Mutating a nanobody against a Thermanaeromonas MoaD/ThiS family protein

The target was a MoaD/ThiS family protein from Thermanaeromonas.

Target sequence: MSTLKVDVRLYATLSKYSPAGGESRSFTMEVERGTTLAQLYEILRIPPGEIKQAFINGRRVEEDYVLQDKDEIGVFPPVAGG

Starting nanobody, numbered sequentially along the chain: QVQLQESGGGLVQAGGSLRLSCAKSGRNFGVAVMGWFRQAPGKEREFVAAILLYQPIENYADSVKGRFTILRDKGMNTAYLQMNSLEPEDTAVYYCAARRDPYSYGDEWDFWGQGTQVTVSS

A model of the two together, with the target as the first chain:
Amino acid sequence: MSTLKVDVRLYATLSKYSPAGGESRSFTMEVERGTTLAQLYEILRIPPGEIKQAFINGRRVEEDYVLQDKDEIGVFPPVAGG
Amino acid sequence: QVQLQESGGGLVQAGGSLRLSCAKSGRNFGVAVMGWFRQAPGKEREFVAAILLYQPIENYADSVKGRFTILRDKGMNTAYLQMNSLEPEDTAVYYCAARRDPYSYGDEWDFWGQGTQVTVSS
């Protein structure tokens, strides 16, 4: 099995980078095994300067984190909140 | 100018299935997303599903998750909405819509079809 599914929620101004934009800031995406958080940002075309921090399953992670199946990812801009 | 044309609407019994199509034509002004909205009589238009055209990443409204699937063709000129396990509450006019690249154009759904009626009888 070469792909996994992750759940992504883009907070505040980042919601425009979801497929639905502000209509739905949460979505599931398939990624290849070995995909890092940094690579997920590239897939979503989120500029590096717009991201402050990310949490996966409630724990803060860095961009080199390797995604795992069914990870629940929250991504926040420099000014937290919505 | 981008033009969107829906087809595939109709009458179906509860529990049934229906597949909508939306053909995109005209000059492509940076369209990055195609999607579906719906509007029942007397209600506000609501989001149903969206798909990024250059990377098939999907969004769904909670009310349709697990029942509806959005798809696109390889040429990225047609989006489909496969609707399964239909319920009377799914009765609405369904609109195809498109967004341009969010980095350059923000959060706006700039292009809309004229709608196709879906009626689910009990």
């Amino acid at each position: 099995m070469s792909t996994l599914k992750v759940d992504v929620r883009l907070y505040a101004t980042l919601s425009k980078y979801s497929p639905a934009g502000g209509e739905s800031r949460s979505f599931t995406m398939e990624v290849e095994r070995g995909t890092t958080l940094a690579q997920l940002y590239e897939i979503l075309r989120i500029p590096p300067g717009e991201i402050k921090q990310a949490f996966i399953n409630g724990r803060r992670v860095e961009e080199d984190y390797v995604l795992q199946d069914k990870d629940e990812i929250g991504v926040f801009p420099p000014v937290a909140g919505g | 100018q981008v033009q969107l044309q829906e087809s595939g609407g109709g009458l179906v019994q509860a529990g049934g299935s229906l597949r909508l199509s939306c053909a995109k034509s005209g000059r492509n002004f940076g369209v990055a997303v195609m999607g579906w909205f719906r509007q029942a009589p007397g209600k506000e238009r609501e989001f149903v599903a969206a798909i990024l055209l250059y990377q098939p990443i999907e969004n769904y409204a909670d009310s349709v998750k697990g029942r509806f699937t959005i798809l696109r063709d390889k040429g990225m000129n047609t989006a489909y909405l496969q609707m399964n396990s239909l319920e009377p509450e799914d009765t609405a006019v369904y609109y195809c819509a498109a967004r341009r690249d969010p980095y350059s154009y923000g959060d706006e759904w700039d292009f809309w079809g004229q709608g196709t009626q879906v009626t689910v009888s009990s």

All structures and binding effects here came from computation, not measurement.

Step 1. With the starting nanobody as the reference, Tyr54Arg and Asn59His changed CDR2. Tyr54 had rested against target Arg45, while Asn59 touched target Pro19, Ala20, Ser24 and Phe27 and hydrogen-bonded to the backbone of Ala20 and Ser26. According to the structural model, the pair decreased binding. Arg54 sat near a like charge, His59 made neither hydrogen bond, and the binder's Val33 and Ala50 lost contact with the target. A poorer fit around position 59 was a plausible cause.

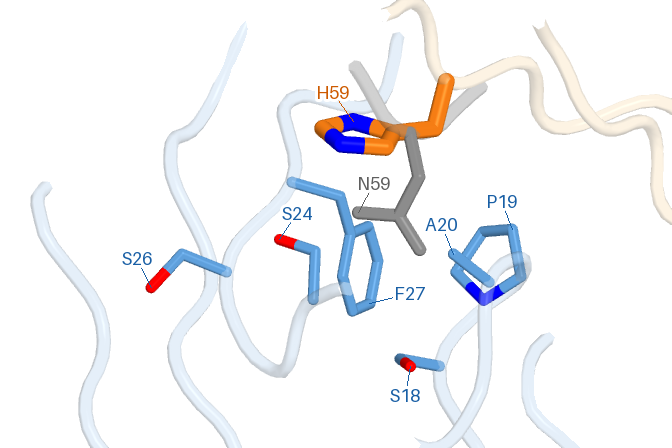
Asn59His near target Pro19, Ala20 and Ser26, with the old side chain gray, the new one orange and target residues blue. In every panel, a dashed line is a polar contact in that particular model; the text counts only contacts that most of the models share.

Step 2. Asn59His was tried alone, replacing the amide that bonded to target Ala20 and Ser26. It likely disfavored complex formation, and strongly. No reliable binding arrangement emerged, suggesting that the larger ring was hard to accommodate in these surroundings. Why it fared worse without Arg54 was unclear.

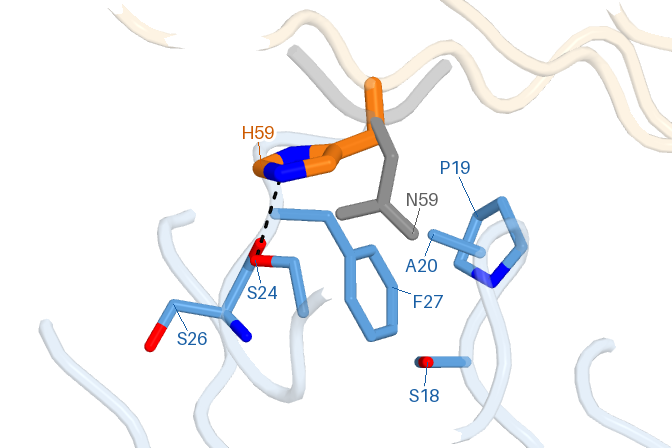
Asn59His with target Pro19, Ala20, Ser24, Ser26 and Phe27.

Step 3. Ala50Phe enlarged a CDR2 residue that lay against target Pro19 and Ala20. The predicted verdict was a large loss. The model could not place the nanobody with confidence. A methyl group already reached this target loop, so a phenyl ring probably had no room.

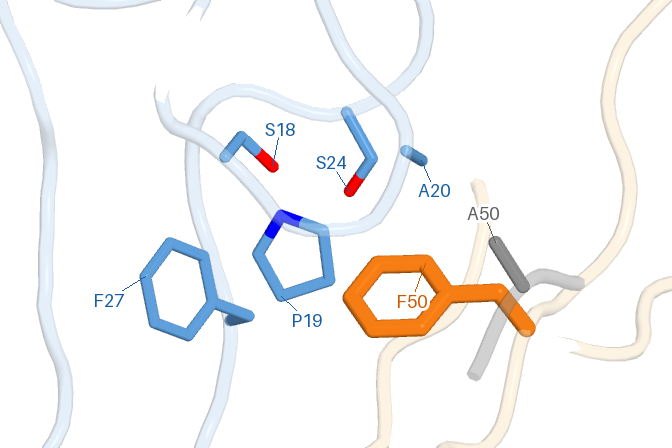
Ala50Phe beside target Pro19 and Ala20.

Step 4. Tyr54Arg was tried alone, replacing the ring beside target Arg45. Here's the deal with this variant: it was predicted to bind about the same. The two positive side chains were close, apparently at little net cost. The starting design remained the reference.

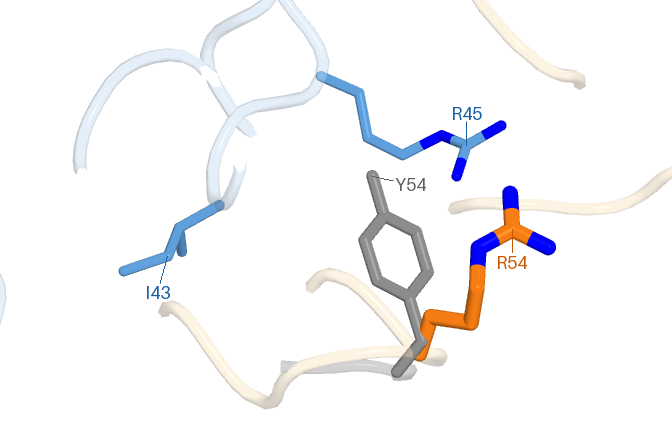
Tyr54Arg with target Ile43 and Arg45.

Step 5. Tyr54Leu came with Asp107Trp in CDR3. Tyr54 had contacted target Arg45, while Asp107 touched target Lys16 and Gly21 and hydrogen-bonded to the Gly22 backbone. In the model, the change seemed to hurt badly. No dependable complex formed. Swapping a small acid near a lysine for a bulky indole was the likelier culprit, though neither mutation was isolated.

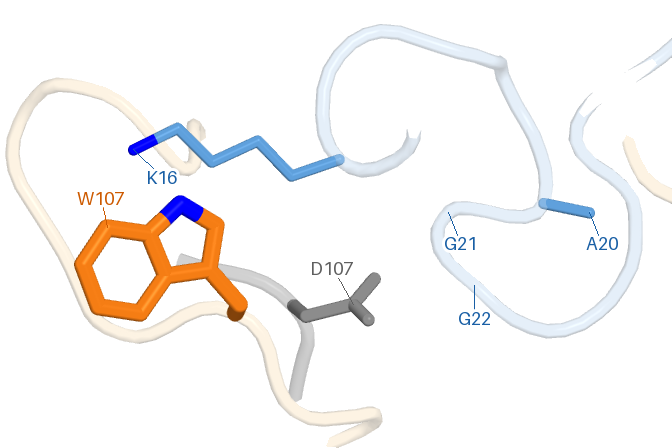
Asp107Trp laid onto the reference pose, with target Lys16, Gly21 and Gly22.

Step 6. Glu58Leu in CDR2 was paired with Arg99Met in CDR3. Glu58 had only grazed target Pro19, Phe27 and Thr28, whereas Arg99 hydrogen-bonded to the target backbone at Lys16, Ser18 and Pro19. The structural model indicated sharply decreased binding and left the docking uncertain. Methionine's side chain cannot donate hydrogen bonds, which could explain this, although Leu58 may have contributed.

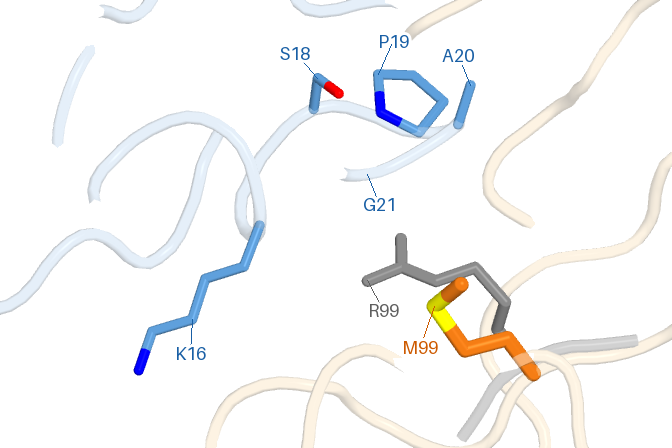
Arg99Met laid onto the reference pose, with target Lys16, Ser18 and Pro19.

Step 7. Glu58Ser and Asn59Tyr replaced the marginal glutamate and its neighbor, which bonded to target Ala20 and Ser26. Together they likely made complex formation much less favorable. There was no trustworthy structure to inspect. Tyrosine may have crowded the site, as histidine seemed to, but the serine's share was unknown.

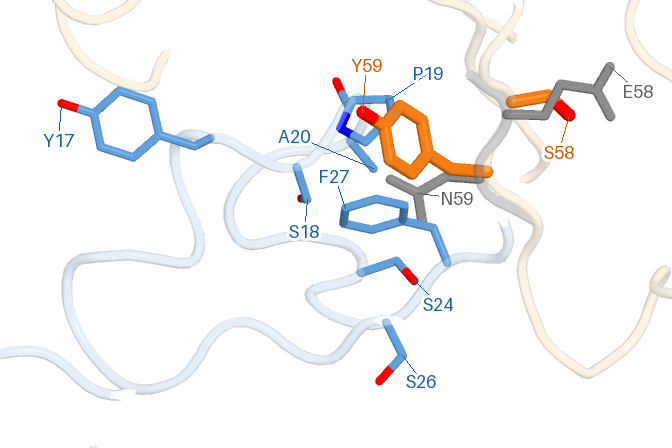
Asn59Tyr and Glu58Ser laid onto the reference pose, with target Pro19, Ser24 and Phe27.

Step 8. Gln55Phe and Glu58Val made CDR2 more hydrophobic. Gln55 had leaned on target Ile43, and Glu58 had skimmed the surface near target Phe27. The computed verdict was a heavy loss. The variant found no convincing position on the target, so contacts offered no explanation. None of these first variants displaced the reference.

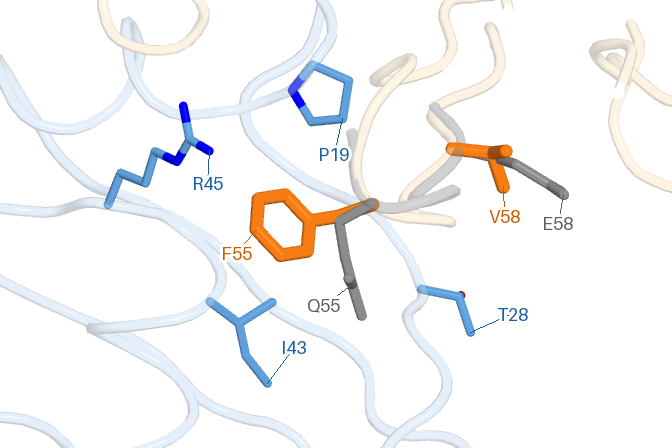
Gln55Phe and Glu58Val laid onto the reference pose, with target Pro19, Thr28, Ile43 and Arg45.

Step 9. Val33Ala in CDR1 was combined with Asn59His. Both original residues had touched target Pro19, with Asn59 also bonding to the target backbone. This variant was predicted to bind better and became the reference. Ala33 only brushed Pro19, while His59 contacted target Pro19, Ser24 and Phe27 and hydrogen-bonded to Ser24 and the Ser26 backbone. In CDR3, Arg99 gained contact with target Gly21, and Pro102 and Tyr103 gained hydrogen bonds to target Lys16 and Arg45, respectively. Since His59 alone had fared badly, trimming residue 33 may have let the target loop settle in a way that suited the ring. Val33Ala was never tested alone.

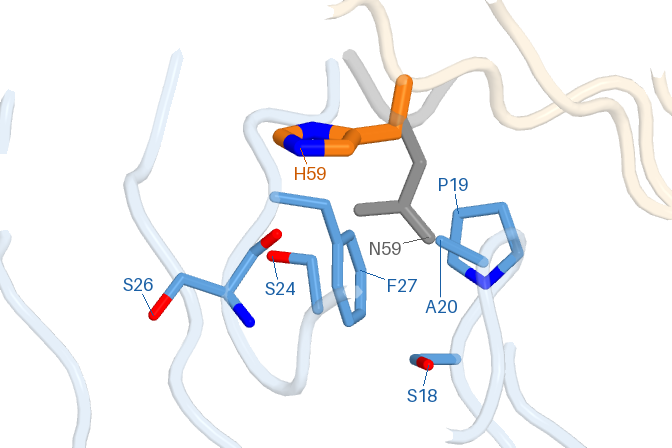
Asn59His with target Pro19, Ser24, Ser26 and Phe27.

Step 10. Ile57Phe altered a CDR2 residue nestled against target Pro19, Phe27 and Met29. The change seemed to hurt predicted binding severely. Phe57 kept Met29 and reached target Ile43 but lost Pro19 and Phe27, and the binder's Gln55 came off Ile43. This hydrophobic patch apparently suited a compact, branched side chain better than a flat ring.

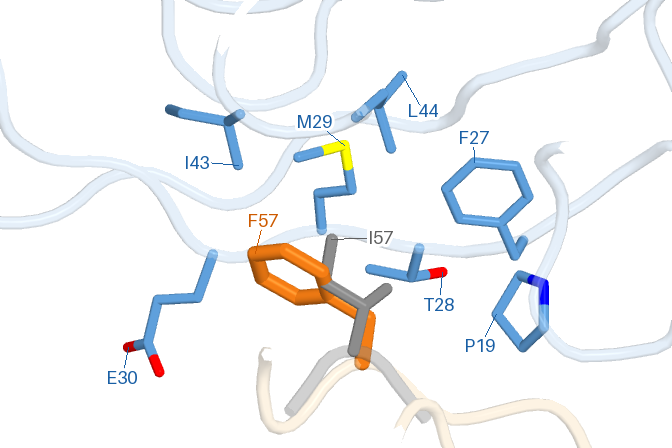
Ile57Phe among target Pro19, Phe27, Met29 and Ile43.

Step 11. His59Asn was paired with Asp107Ser. His59 had bonded to target Ser24 and Ser26, while Asp107 bonded to target Ser15 and Gly22 and touched Lys16 and Gly21. According to the model, binding decreased. Asn59 recovered its original backbone bonds but lost Ser24, and Ser107 made no lasting contact. Losing the aspartate's interactions was a plausible cause, though the reversion could also have mattered.

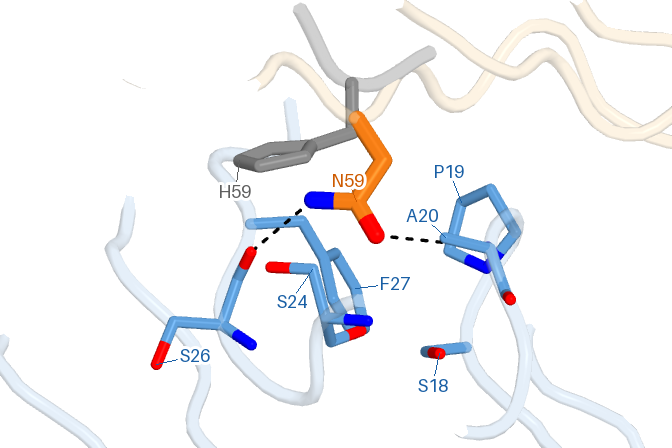
His59Asn with target Ala20, Ser24, Ser26 and Phe27.

Step 12. Ala50Ser and Leu52Phe changed two CDR2 residues flanking target Pro19. Ala50 had also touched target Ala20, and Leu52 target Ser18. The pair likely disfavored complex formation by a wide margin. The model settled on no clear arrangement. Either a hydroxyl or extra bulk could have upset this close, largely nonpolar fit.

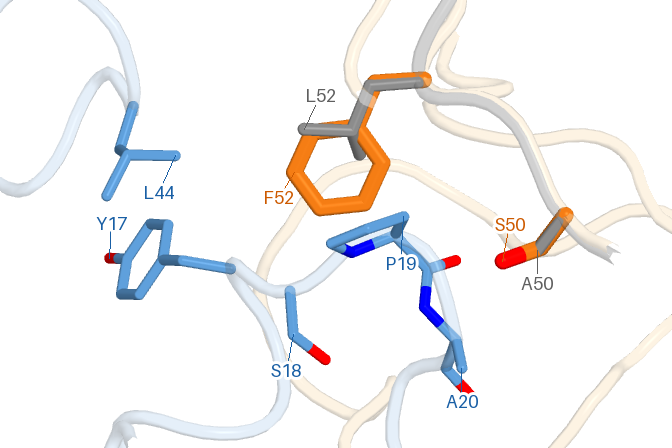
Leu52Phe and Ala50Ser laid onto the reference pose, with target Ser18, Pro19 and Ala20.

Step 13. Phe29Ser in CDR1 came with Glu58Thr. Phe29 had no persistent target contact, and Glu58 only grazed target Pro19, Phe27 and Thr28. The predicted verdict was a gain, and both mutations joined the reference. The new residues were just as peripheral as the old ones, although the binder's His59 now touched target Ala20. The contacts did not really explain the gain, and neither mutation could be credited alone.

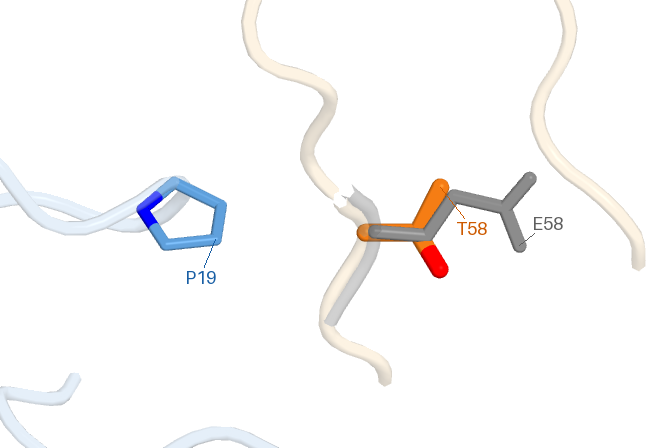
Glu58Thr near target Pro19.

Step 14. Leu52Gly removed the side chain that lay against target Ser18 and Pro19. This variant was expected to bind far worse. No credible complex was found. Glycine probably left a gap beside the proline and may also have loosened CDR2.

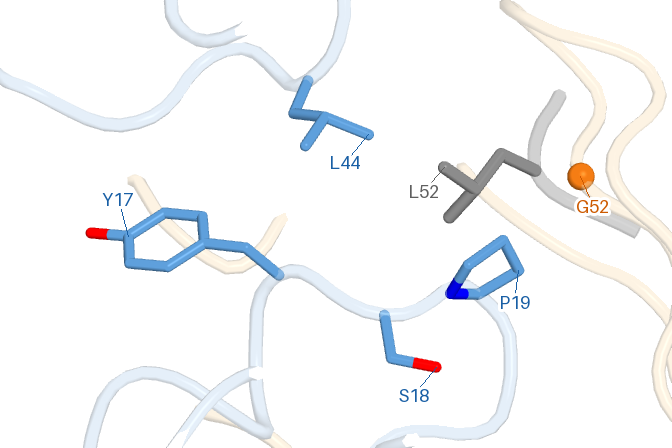
Leu52Gly with target Tyr17, Ser18, Pro19 and Leu44.

Step 15. Leu52Val shortened that same side chain, while Pro102Leu replaced a CDR3 residue that touched target Lys16 and Tyr17 and made a backbone hydrogen bond with Lys16. The change seemed to hurt a great deal in the model. Val52 reached only Pro19 and Leu102 only Tyr17, and an added bond from the binder's Asp107 to target Gly22 did not compensate. Valine's shorter reach and the loss of proline's rigidity could both have contributed.

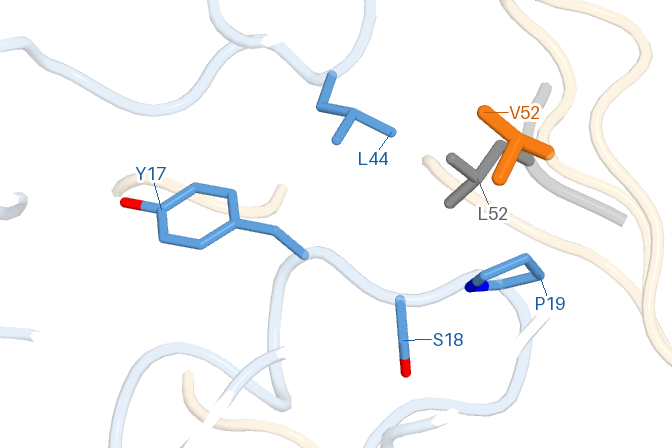
Leu52Val with target Tyr17, Ser18 and Pro19.

Step 16. Arg99Lys kept the charge of a residue that bonded to the target backbone at Lys16, Ser18 and Pro19 and touched Gly21. The structural model showed a steep decrease in binding. Lys99 retained only the Lys16 bond. Nearby, the binder's Pro102 lost its hydrogen bond, and Asp107 lost its bond to target Ser15 and bonded differently to Gly22. Charge alone was apparently insufficient: arginine's broad guanidinium can bridge several backbone carbonyls in a way that neither lysine nor methionine can match.

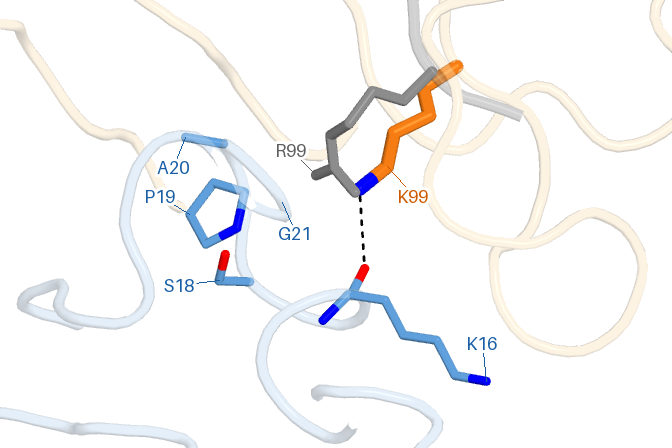
Arg99Lys with target Lys16, Ser18, Pro19 and Gly21.

Step 17. Tyr103Gly removed a CDR3 ring that touched target Tyr17 and Pro47 and hydrogen-bonded to the Arg45 backbone. It likely left complex formation about unchanged, and the reference kept its tyrosine. Gly103 made no stable target contact, so those interactions apparently added little overall.

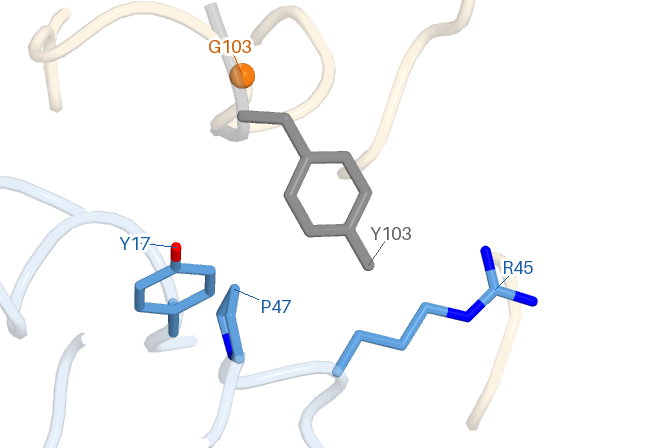
Tyr103Gly with target Tyr17, Arg45 and Pro47.

Step 18. Tyr54Arg was tried on the current reference, where Tyr54 touched target Arg45 and hydrogen-bonded to the target's Leu44 backbone. The computed verdict was a gain, and the mutation was kept. Arg54 lay against Arg45 despite their like charges, while the Leu44 bond and the contact between binder His59 and target Ala20 disappeared. Arginines can stack, but the contacts did not clearly explain why a mutation that had been neutral in step 4 helped here.

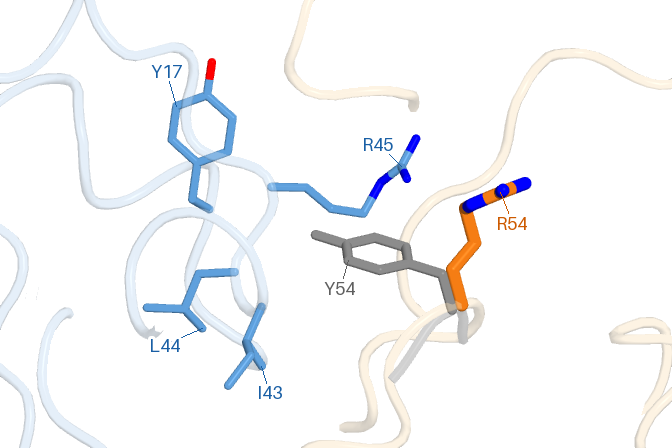
Tyr54Arg with target Ile43, Leu44 and Arg45.

The best design carried Phe29Ser, Val33Ala, Tyr54Arg, Glu58Thr and Asn59His. It was predicted to bind far better than the start, with a confidently modelled interface.

Final sequence: QVQLQESGGGLVQAGGSLRLSCAKSGRNSGVAAMGWFRQAPGKEREFVAAILLRQPITHYADSVKGRFTILRDKGMNTAYLQMNSLEPEDTAVYYCAARRDPYSYGDEWDFWGQGTQVTVSS

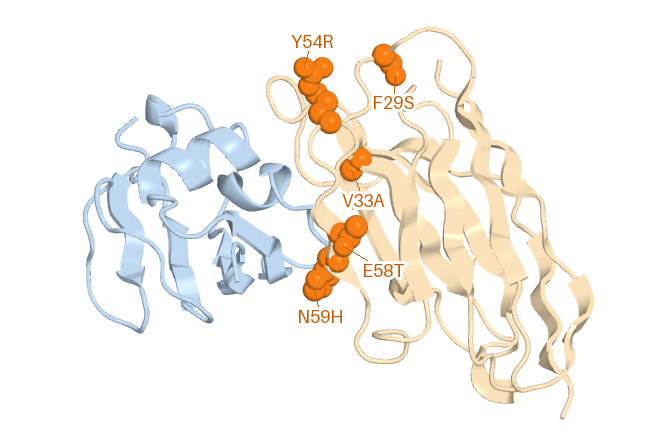
The final complex, with the target pale blue, the binder pale orange and the side chains that differ from the start as orange spheres.

Overall, the predictions favored a close fit around the target loop from Ser18 to Ser24. Around target Pro19, that meant small alanine at binder position 50, leucine at 52 and branched isoleucine at 57, which also reached target Phe27 and Met29. The binder's framework residues Phe37 and Phe47, with Trp109 in CDR3, covered target Ala20 and Glu23, although they were never varied.

For polar contacts, the predictions favored arginine at binder position 99 to hold the target backbone, and histidine at 59 provided it came with Ala33. Asp107 and Pro102 looked worth keeping beside target Lys16, though each was changed only in pairs. The binder's Tyr103 appeared dispensable, and position 54 accepted arginine even next to a positive charge.

The changes to avoid, by these predictions, were aromatic bulk at binder positions 50 and 57, stripping back Leu52, and treating lysine as a substitute for Arg99. Surroundings mattered too, since both Asn59His and Tyr54Arg fared differently depending on the mutations around them.